# Antibody variants against a glutathione S-transferase N-terminal domain

The target was a small protein containing a glutathione S-transferase N-terminal domain. The binder, an antibody Fv, sat on a mostly helical site rich in charged side chains. Every structure and binding outcome below was predicted, with no laboratory measurement behind it.

Target sequence: MGITLYALEGCPYCEKVHDALQEHGVDYETEWTAALHSERNEVKRVSGSRTVPVIVDEERGVTMSESANILDYVEKTLAAES

Starting antibody: VH: QVQLQESGPGLVKPSETLSLTCTVSGFSVSDHALHWVRQAPGKGLEWLGVIYRSGSTIYNTPFTSRLTISVDTSKNQFSLKLSSVTAADTAVYYCARLSHLALAHWGQGTLVTVSS VL: EIVLTQSPDFQSVTPKEKVTITCRASQSVRSYLHWYQQKPDQSPKLLIKHADTLESGIPSRFSGSGSGTDFTLTINSLEAEDAATYYCQQSYDILETFGQGTKLEIK

The two are predicted to dock like this:
Amino acid sequence: MGITLYALEGCPYCEKVHDALQEHGVDYETEWTAALHSERNEVKRVSGSRTVPVIVDEERGVTMSESANILDYVEKTLAAES
Amino acid sequence: QVQLQESGPGLVKPSETLSLTCTVSGFSVSDHALHWVRQAPGKGLEWLGVIYRSGSTIYNTPFTSRLTISVDTSKNQFSLKLSSVTAADTAVYYCARLSHLALAHWGQGTLVTVSS
Amino acid sequence: EIVLTQSPDFQSVTPKEKVTITCRASQSVRSYLHWYQQKPDQSPKLLIKHADTLESGIPSRFSGSGSGTDFTLTINSLEAEDAATYYCQQSYDILETFGQGTKLEIK
Repeated sequence: MGITLYALEGCPYCEKVHDALQEHGVDYETEWTAALHSERNEVKRVSGSRTVPVIVDEERGVTMSESANILDYVEKTLAAES
Repeated sequence: QVQLQESGPGLVKPSETLSLTCTVSGFSVSDHALHWVRQAPGKGLEWLGVIYRSGSTIYNTPFTSRLTISVDTSKNQFSLKLSSVTAADTAVYYCARLSHLALAHWGQGTLVTVSS
Repeated sequence: EIVLTQSPDFQSVTPKEKVTITCRASQSVRSYLHWYQQKPDQSPKLLIKHADTLESGIPSRFSGSGSGTDFTLTINSLEAEDAATYYCQQSYDILETFGQGTKLEIK
């Protein structure tokens, strides 16, 4: 296992990442962040910013923010291995 | 096999609500992002909106006050409602589903004419 | 809103010729640009996904290229059945958009 997506419920960019992960059958867990930006301390600790989405792949040693970067990673790395 | 099929009235009166249903097979409506696209006669494709698997929706800017996209998981259907229609809403309406972030699966389309 | 501008709007072409259609985005869409073919009275059909990946079942005479803002669809020996309208579409932004279309006719 070892893949975690930090996300906010109803965030459209997060939804695109959820769809890509699920389309490719990638096993992952979601860590839901606070609605208030200032309260997103865990995602700040993990990624360096309070923005979502953020993916953490512990087995590959990857931490990545920005939905476009994450989508490229899902399509080019995670989908290719599944 | 992934299949999508639009259904609904072909004629709607101005100011009324246009209502369409997309019936799907080969997948569950709860597992995919589902889109509506339309095409006025002789015109290009116009993206209307999407419903994500969470139930969250995004609507194209001109439609934010008039458009509702929803899902009925028990019937494996999703729907479009467009209120306060005018002749400008006359179009072929398509439902579509993603594969790899592209619209790989389309219904055959249904023409809706708005006329008094 | 990301505007996609296709060129040309219309082209009359001879069979066996090479045809190039362009799509320019008003801001970068990275590689999240897709191409569709639509014949009269038919649904759009996905040809190319992610700028350059040919969809299964599409003839190899179709190819795509580009990234960022400038994209090209190429038909490398036009056949009569390729007379259609072609659309680019971006899925980079949460507000997805289509280009205005390019109509190809056979001379």

Numbering is sequential along each chain rather than following an antibody scheme.

## Trial 1: lysines at heavy-chain 52 and light-chain 32, tryptophan at light-chain 93

Lysine in place of both heavy-chain Tyr52 and light-chain Tyr32, with tryptophan in place of light-chain Asp93, yielded a binder predicted to grip far less firmly than the starting design. Tyr52 had rested against target Glu15, Tyr32 had engaged target Ala68, Leu71 and Asp72, and Asp93 had hydrogen-bonded to target Tyr13. The variant could not be placed reliably, and no single edit could be blamed.

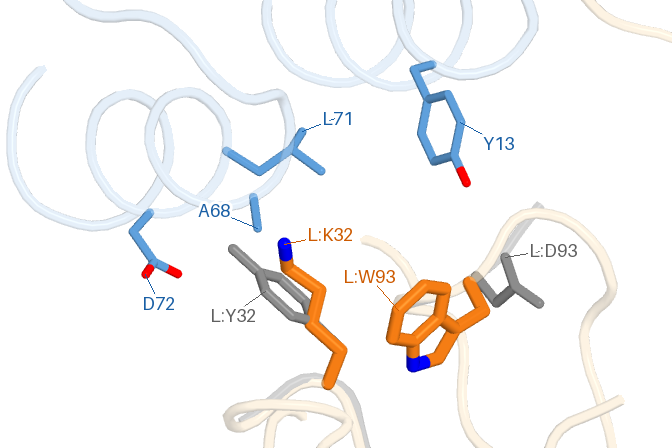
Light-chain Lys32 and Trp93, overlaid on the earlier pose near target Tyr13 and Asp72, with old side chains gray, new ones orange and target residues blue. Throughout, dashed lines are the polar contacts of just the one model drawn; the discussion ignores those that don't recur across predictions.

## Trial 2: isoleucine at light-chain 30

Isoleucine in place of light-chain Arg30 was predicted to be strongly affinity-reducing. The arginine had lain against target Ala68, hydrogen-bonded to Asn69 and formed a salt bridge with Asp72. No trustworthy pose emerged, plausibly because isoleucine can supply neither polar interaction.

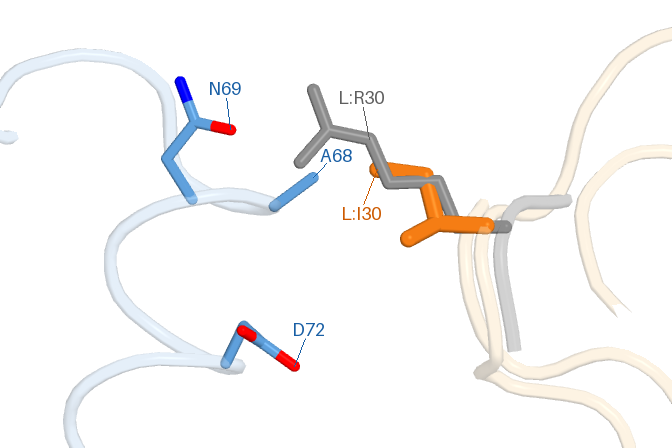
Isoleucine in place of light-chain Arg30, near target Ala68, Asn69 and Asp72.

## Trial 3: aspartate at heavy-chain 99

With aspartate in place of heavy-chain Ser99, the complex was expected to form far less readily. Serine had hydrogen-bonded to target Glu23. The new geometry was uncertain, but repulsion between neighboring carboxylates was a likely cause.

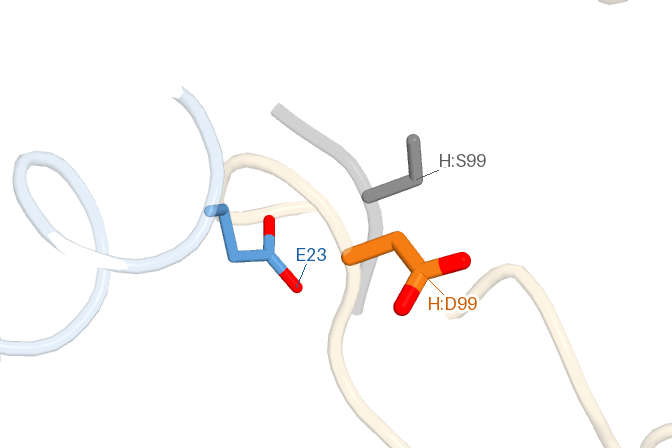
Aspartate in place of heavy-chain Ser99, near target Glu23.

## Trial 4: tyrosine at heavy-chain 53

With tyrosine in place of heavy-chain Arg53, modelled binding was much weaker than in the running best. Arginine had packed against target Gln22 and hydrogen-bonded to it. The variant had no dependable pose; losing a flexible, positive side chain near target Asp19 and Glu23 may have mattered.

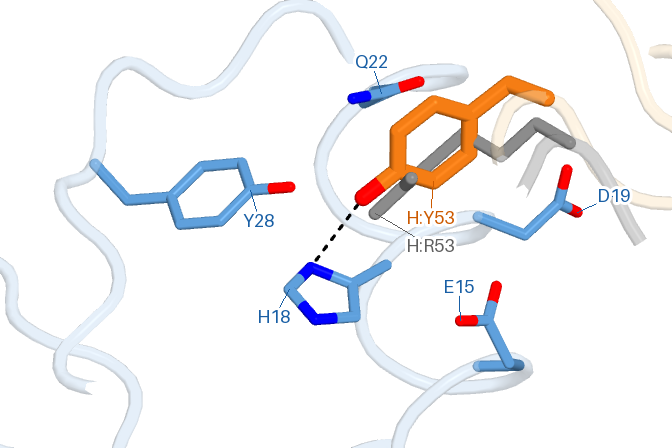
Tyrosine in place of heavy-chain Arg53, near target Asp19 and Gln22.

## Trial 5: asparagine at heavy-chain 54

Predicted affinity decreased sharply with asparagine in place of heavy-chain Ser54. The serine had hydrogen-bonded to target Glu15. Asparagine can also donate hydrogen bonds, so its greater reach or different shape may have been the problem, though no reliable structure confirmed this.

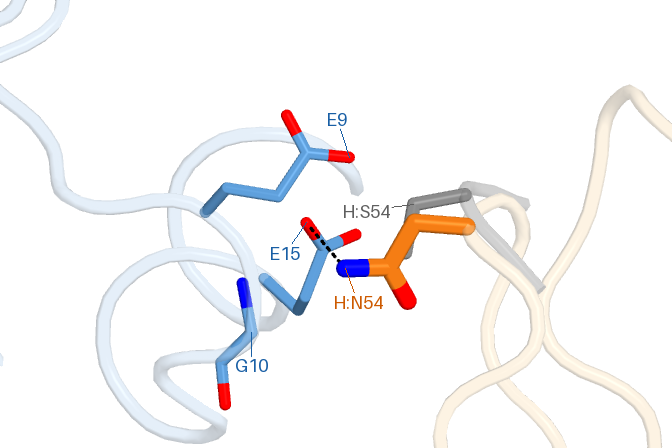
Asparagine in place of heavy-chain Ser54, near target Gly10 and Glu15.

## Trial 6: tyrosine at heavy-chain 53, lysine and glycine at light-chain 30 and 31

Tyrosine in place of heavy-chain Arg53, lysine in place of light-chain Arg30 and glycine in place of light-chain Ser31 brought a large loss in predicted engagement. Both arginines had made polar contacts, whereas Ser31 had no consistent partner. The variant's placement was uncertain. Since the tyrosine alone had been very damaging, this said little about the light-chain edits.

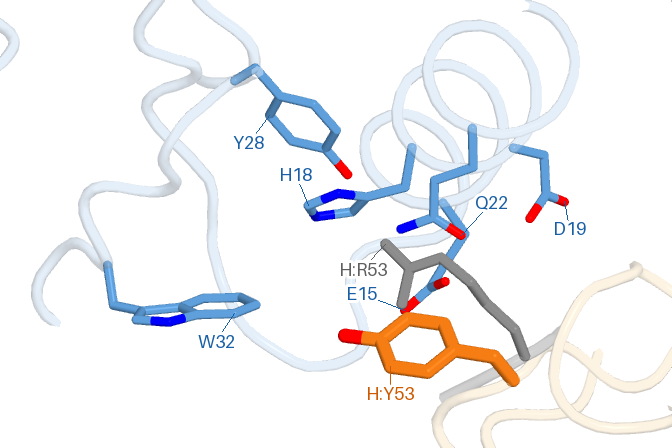
Tyrosine in place of heavy-chain Arg53, overlaid on the earlier pose near target Asp19 and Gln22.

## Trial 7: threonine at heavy-chain 56

Threonine in place of heavy-chain Ser56 yielded a binder predicted to grip more firmly. Serine had only grazed target Gly10 and Glu15, while threonine packed against both and hydrogen-bonded to Glu15. Its extra methyl group probably filled space and helped orient the hydroxyl. This edit was carried forward.

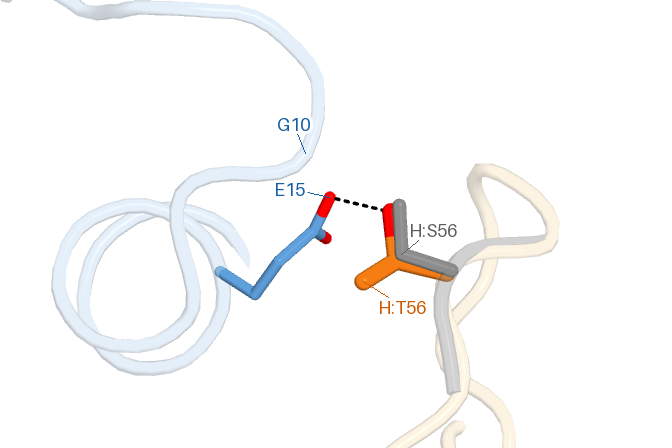
Threonine in place of heavy-chain Ser56, near target Gly10 and Glu15.

## Trial 8: glycine at heavy-chain 98

Glycine in place of heavy-chain Leu98 was computed to be roughly affinity-neutral. Leucine had merely brushed target Asp19 and Glu23, and glycine retained a faint contact with Glu23. The side chain apparently contributed little, and the running best stayed unchanged.

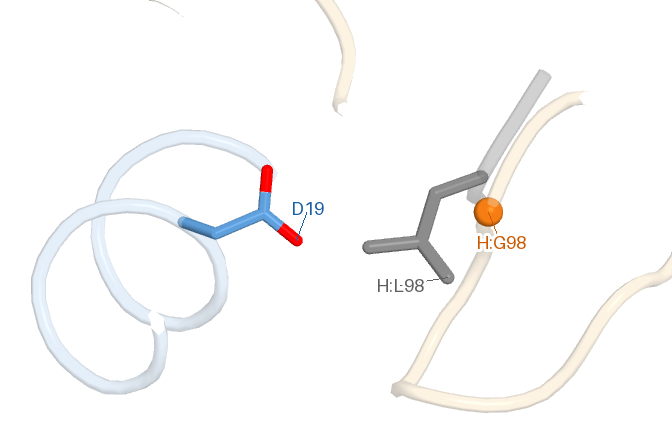
Glycine in place of heavy-chain Leu98, near target Asp19.

## Trial 9: asparagine and lysine at heavy-chain 56 and 98, glutamine at light-chain 94

With asparagine in place of heavy-chain Thr56, lysine in place of heavy-chain Leu98 and glutamine in place of light-chain Ile94, the complex was expected to form far less readily. No reliable pose was obtained. Disturbing threonine's fit at target Gly10 and Glu15, or isoleucine's nonpolar contact with target Pro12 and Tyr13, could have been responsible.

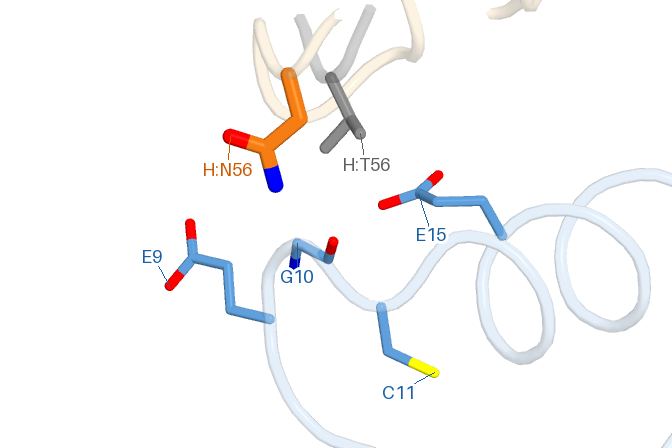
Asparagine in place of heavy-chain Thr56, near target Gly10 and Glu15.

## Trial 10: valine at heavy-chain 52

With valine in place of heavy-chain Tyr52, modelled binding was much weaker than in the running best. Tyrosine had lain against target Glu15. The variant could not be positioned with confidence, but valine was probably too short to replace the ring's broad surface.

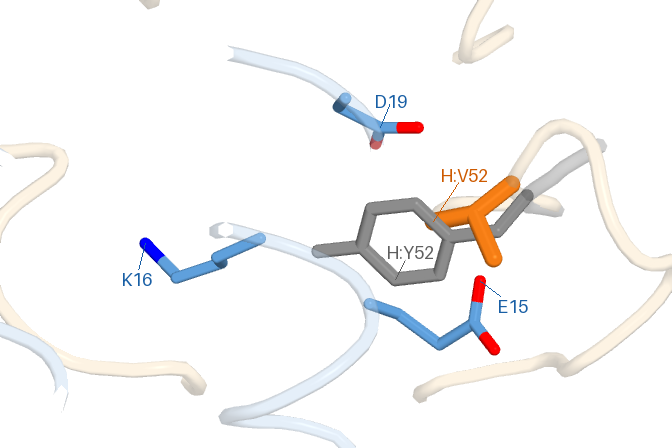
Valine in place of heavy-chain Tyr52, near target Glu15, Lys16 and Asp19.

## Trial 11: valine at light-chain 94

Predicted affinity was about maintained with valine in place of light-chain Ile94. Both residues packed against target Pro12 and Tyr13, suggesting that a slightly smaller branched hydrocarbon sufficed for these rings. The edit was not kept.

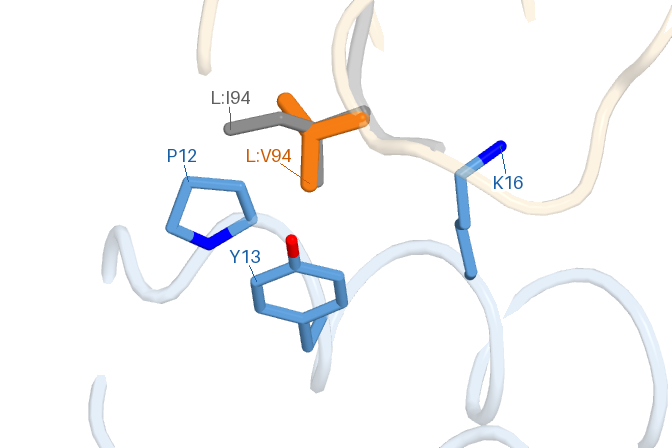
Valine in place of light-chain Ile94, near target Pro12 and Tyr13.

## Trial 12: arginine at heavy-chain 52, tyrosines at heavy-chain 54 and 100

Arginine in place of heavy-chain Tyr52, with tyrosine in place of heavy-chain Ser54 and His100, brought a loss in predicted engagement. Arg52 formed a salt bridge with target Asp19, Tyr54 hydrogen-bonded to target Gln22 instead of Glu15, and Tyr100 added hydrogen bonds with target Glu23.

However, light-chain Glu96 lost its salt bridge to target Lys16, and heavy-chain Thr56 no longer packed against Glu15. These losses may have outweighed the new bonds.

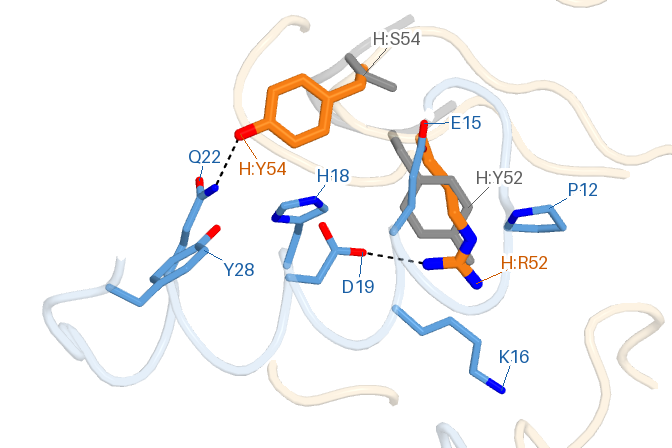
Arginine and tyrosine in place of heavy-chain Tyr52 and Ser54, near target Glu15, Lys16, Asp19 and Gln22.

## Trial 13: lysine at heavy-chain 98

Lysine in place of heavy-chain Leu98 yielded a binder predicted to grip about as firmly as the running best. It put a positive charge near target Lys16, a cost perhaps offset by new contacts, including backbone hydrogen bonds from heavy-chain Ala33 and His100 to target Asp19 and Glu23. The edit was not kept, but evidently could not explain trial 9 by itself.

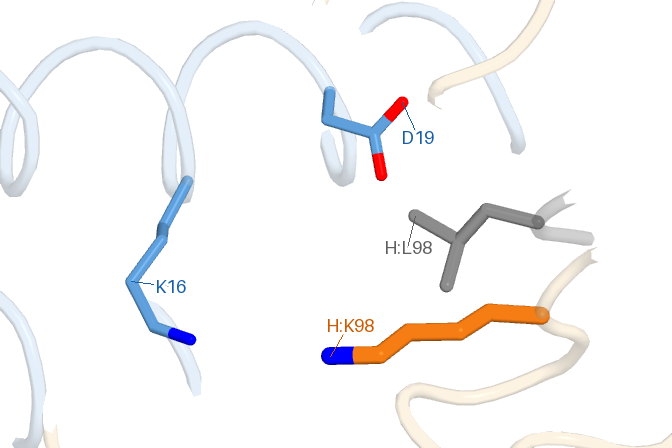
Lysine in place of heavy-chain Leu98, near target Lys16 and Asp19.

## Trial 14: leucine at light-chain 92

Leucine in place of light-chain Tyr92 was predicted to be strongly affinity-enhancing. Both residues rested on target Ala68, and heavy-chain Tyr52 gained contact with target Asp19. Leucine may have fitted the small alanine more comfortably, although the contacts did not explain so large a gain. This became the running best.

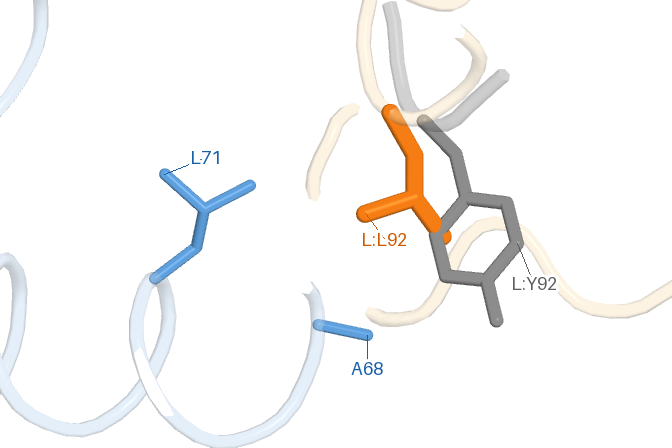
Leucine in place of light-chain Tyr92, near target Ala68 and Leu71.

## Trial 15: asparagines at heavy-chain 53 and 98 and light-chain 30

With asparagine in place of heavy-chain Arg53, heavy-chain Leu98 and light-chain Arg30, the complex was expected to form less readily. In the running best, Arg53 formed salt bridges with target Asp19 and Glu23, and Arg30 with target Asp72. Asn53, Asn98 and Asn30 hydrogen-bonded to target Gln22, Asp19 and Asp72, respectively. Neutral amides probably could not make up for the missing charge pairs.

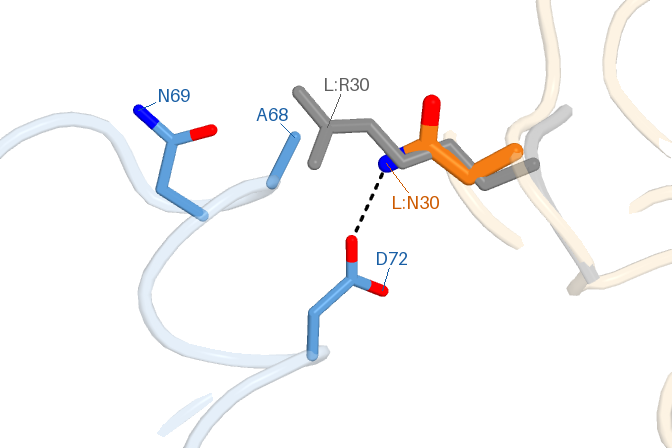
Asparagine in place of light-chain Arg30, near target Ala68, Asn69 and Asp72.

## Trial 16: lysine at heavy-chain 52

With lysine in place of heavy-chain Tyr52, modelled binding was much weaker than in the running best. Packing against target Glu15 and Asp19 gave way to a salt bridge with Asp19, close to the like charge of target Lys16. Heavy-chain Thr56 and His32 also lost hydrogen bonds to target Glu15 and Glu23. Since uncharged valine had fared badly too, the missing ring probably mattered beyond any repulsion.

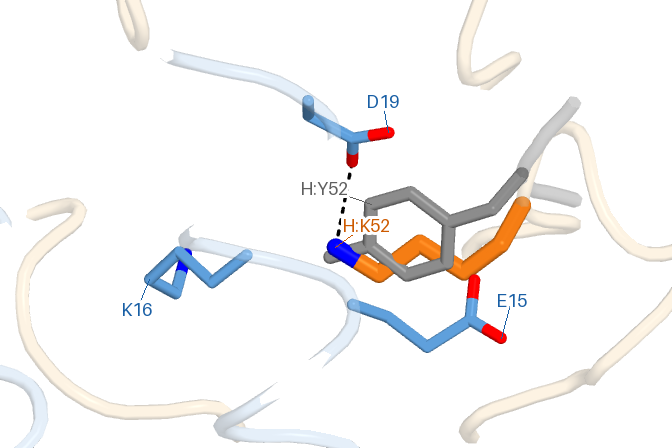
Lysine in place of heavy-chain Tyr52, near target Glu15, Lys16 and Asp19.

## Trial 17: threonine and glycine at heavy-chain 58 and 98, phenylalanine at light-chain 32

Predicted affinity increased with threonine in place of heavy-chain Ile58, glycine in place of heavy-chain Leu98 and phenylalanine in place of light-chain Tyr32. Phenylalanine gave up tyrosine's hydrogen bonds to target Leu71 and Asp72 but packed against Leu71, Asp72 and Glu75, suggesting that the hydroxyl was dispensable.

Thr58 only skimmed target Pro12, where isoleucine had packed, and Gly98 made little contact, while heavy-chain His100 gained packing against target Glu23. Glycine alone had been neutral earlier, but no edit could be credited individually. All three were kept.

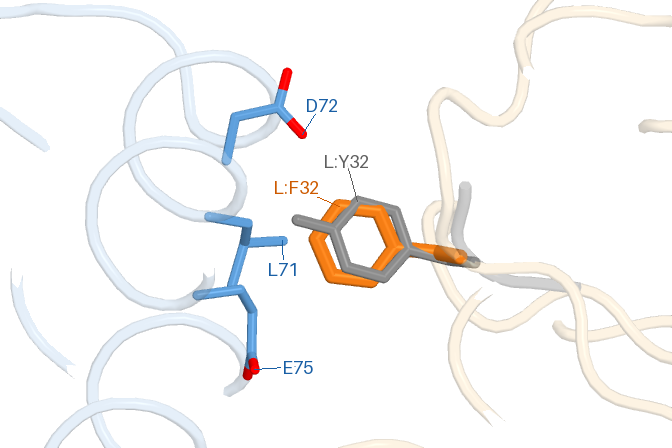
Phenylalanine in place of light-chain Tyr32, near target Leu71, Asp72 and Glu75.

## The resulting design

The trial 17 variant was the overall best, predicted to bind far better than the start, with a confidently modelled interface. It carried heavy-chain Thr56, Thr58 and Gly98 and light-chain Phe32 and Leu92.

Final antibody: VH: QVQLQESGPGLVKPSETLSLTCTVSGFSVSDHALHWVRQAPGKGLEWLGVIYRSGTTTYNTPFTSRLTISVDTSKNQFSLKLSSVTAADTAVYYCARGSHLALAHWGQGTLVTVSS VL: EIVLTQSPDFQSVTPKEKVTITCRASQSVRSFLHWYQQKPDQSPKLLIKHADTLESGIPSRFSGSGSGTDFTLTINSLEAEDAATYYCQQSLDILETFGQGTKLEIK

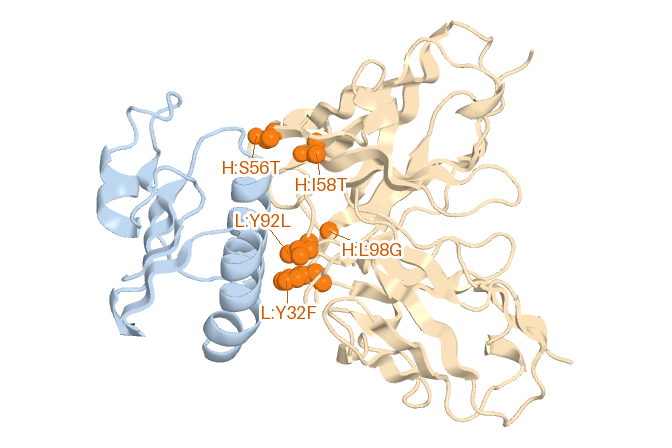
The final complex, with the target pale blue, the binder pale orange and side chains differing from the start as orange spheres.

## What this target wants

The predictions favored arginines facing the target's acids: heavy-chain 53 at Asp19 and Glu23, and light-chain 30 at Asp72. Around target Glu15, they favored heavy-chain Tyr52 and the small hydroxyl residues Ser54 and Thr56. Target Lys16 paired with light-chain Glu96, which was never edited.

Nonpolar light-chain residues suited the remaining surface: leucine at 92 against target Ala68, isoleucine or valine at 94 against Pro12 and Tyr13, and an aromatic ring at 32 against Leu71. Heavy-chain 98 tolerated very different side chains.

The predictions argued against an acid at heavy-chain 99, removing either arginine, enlarging heavy-chain Ser54, or trading away heavy-chain Tyr52, even for a new salt bridge.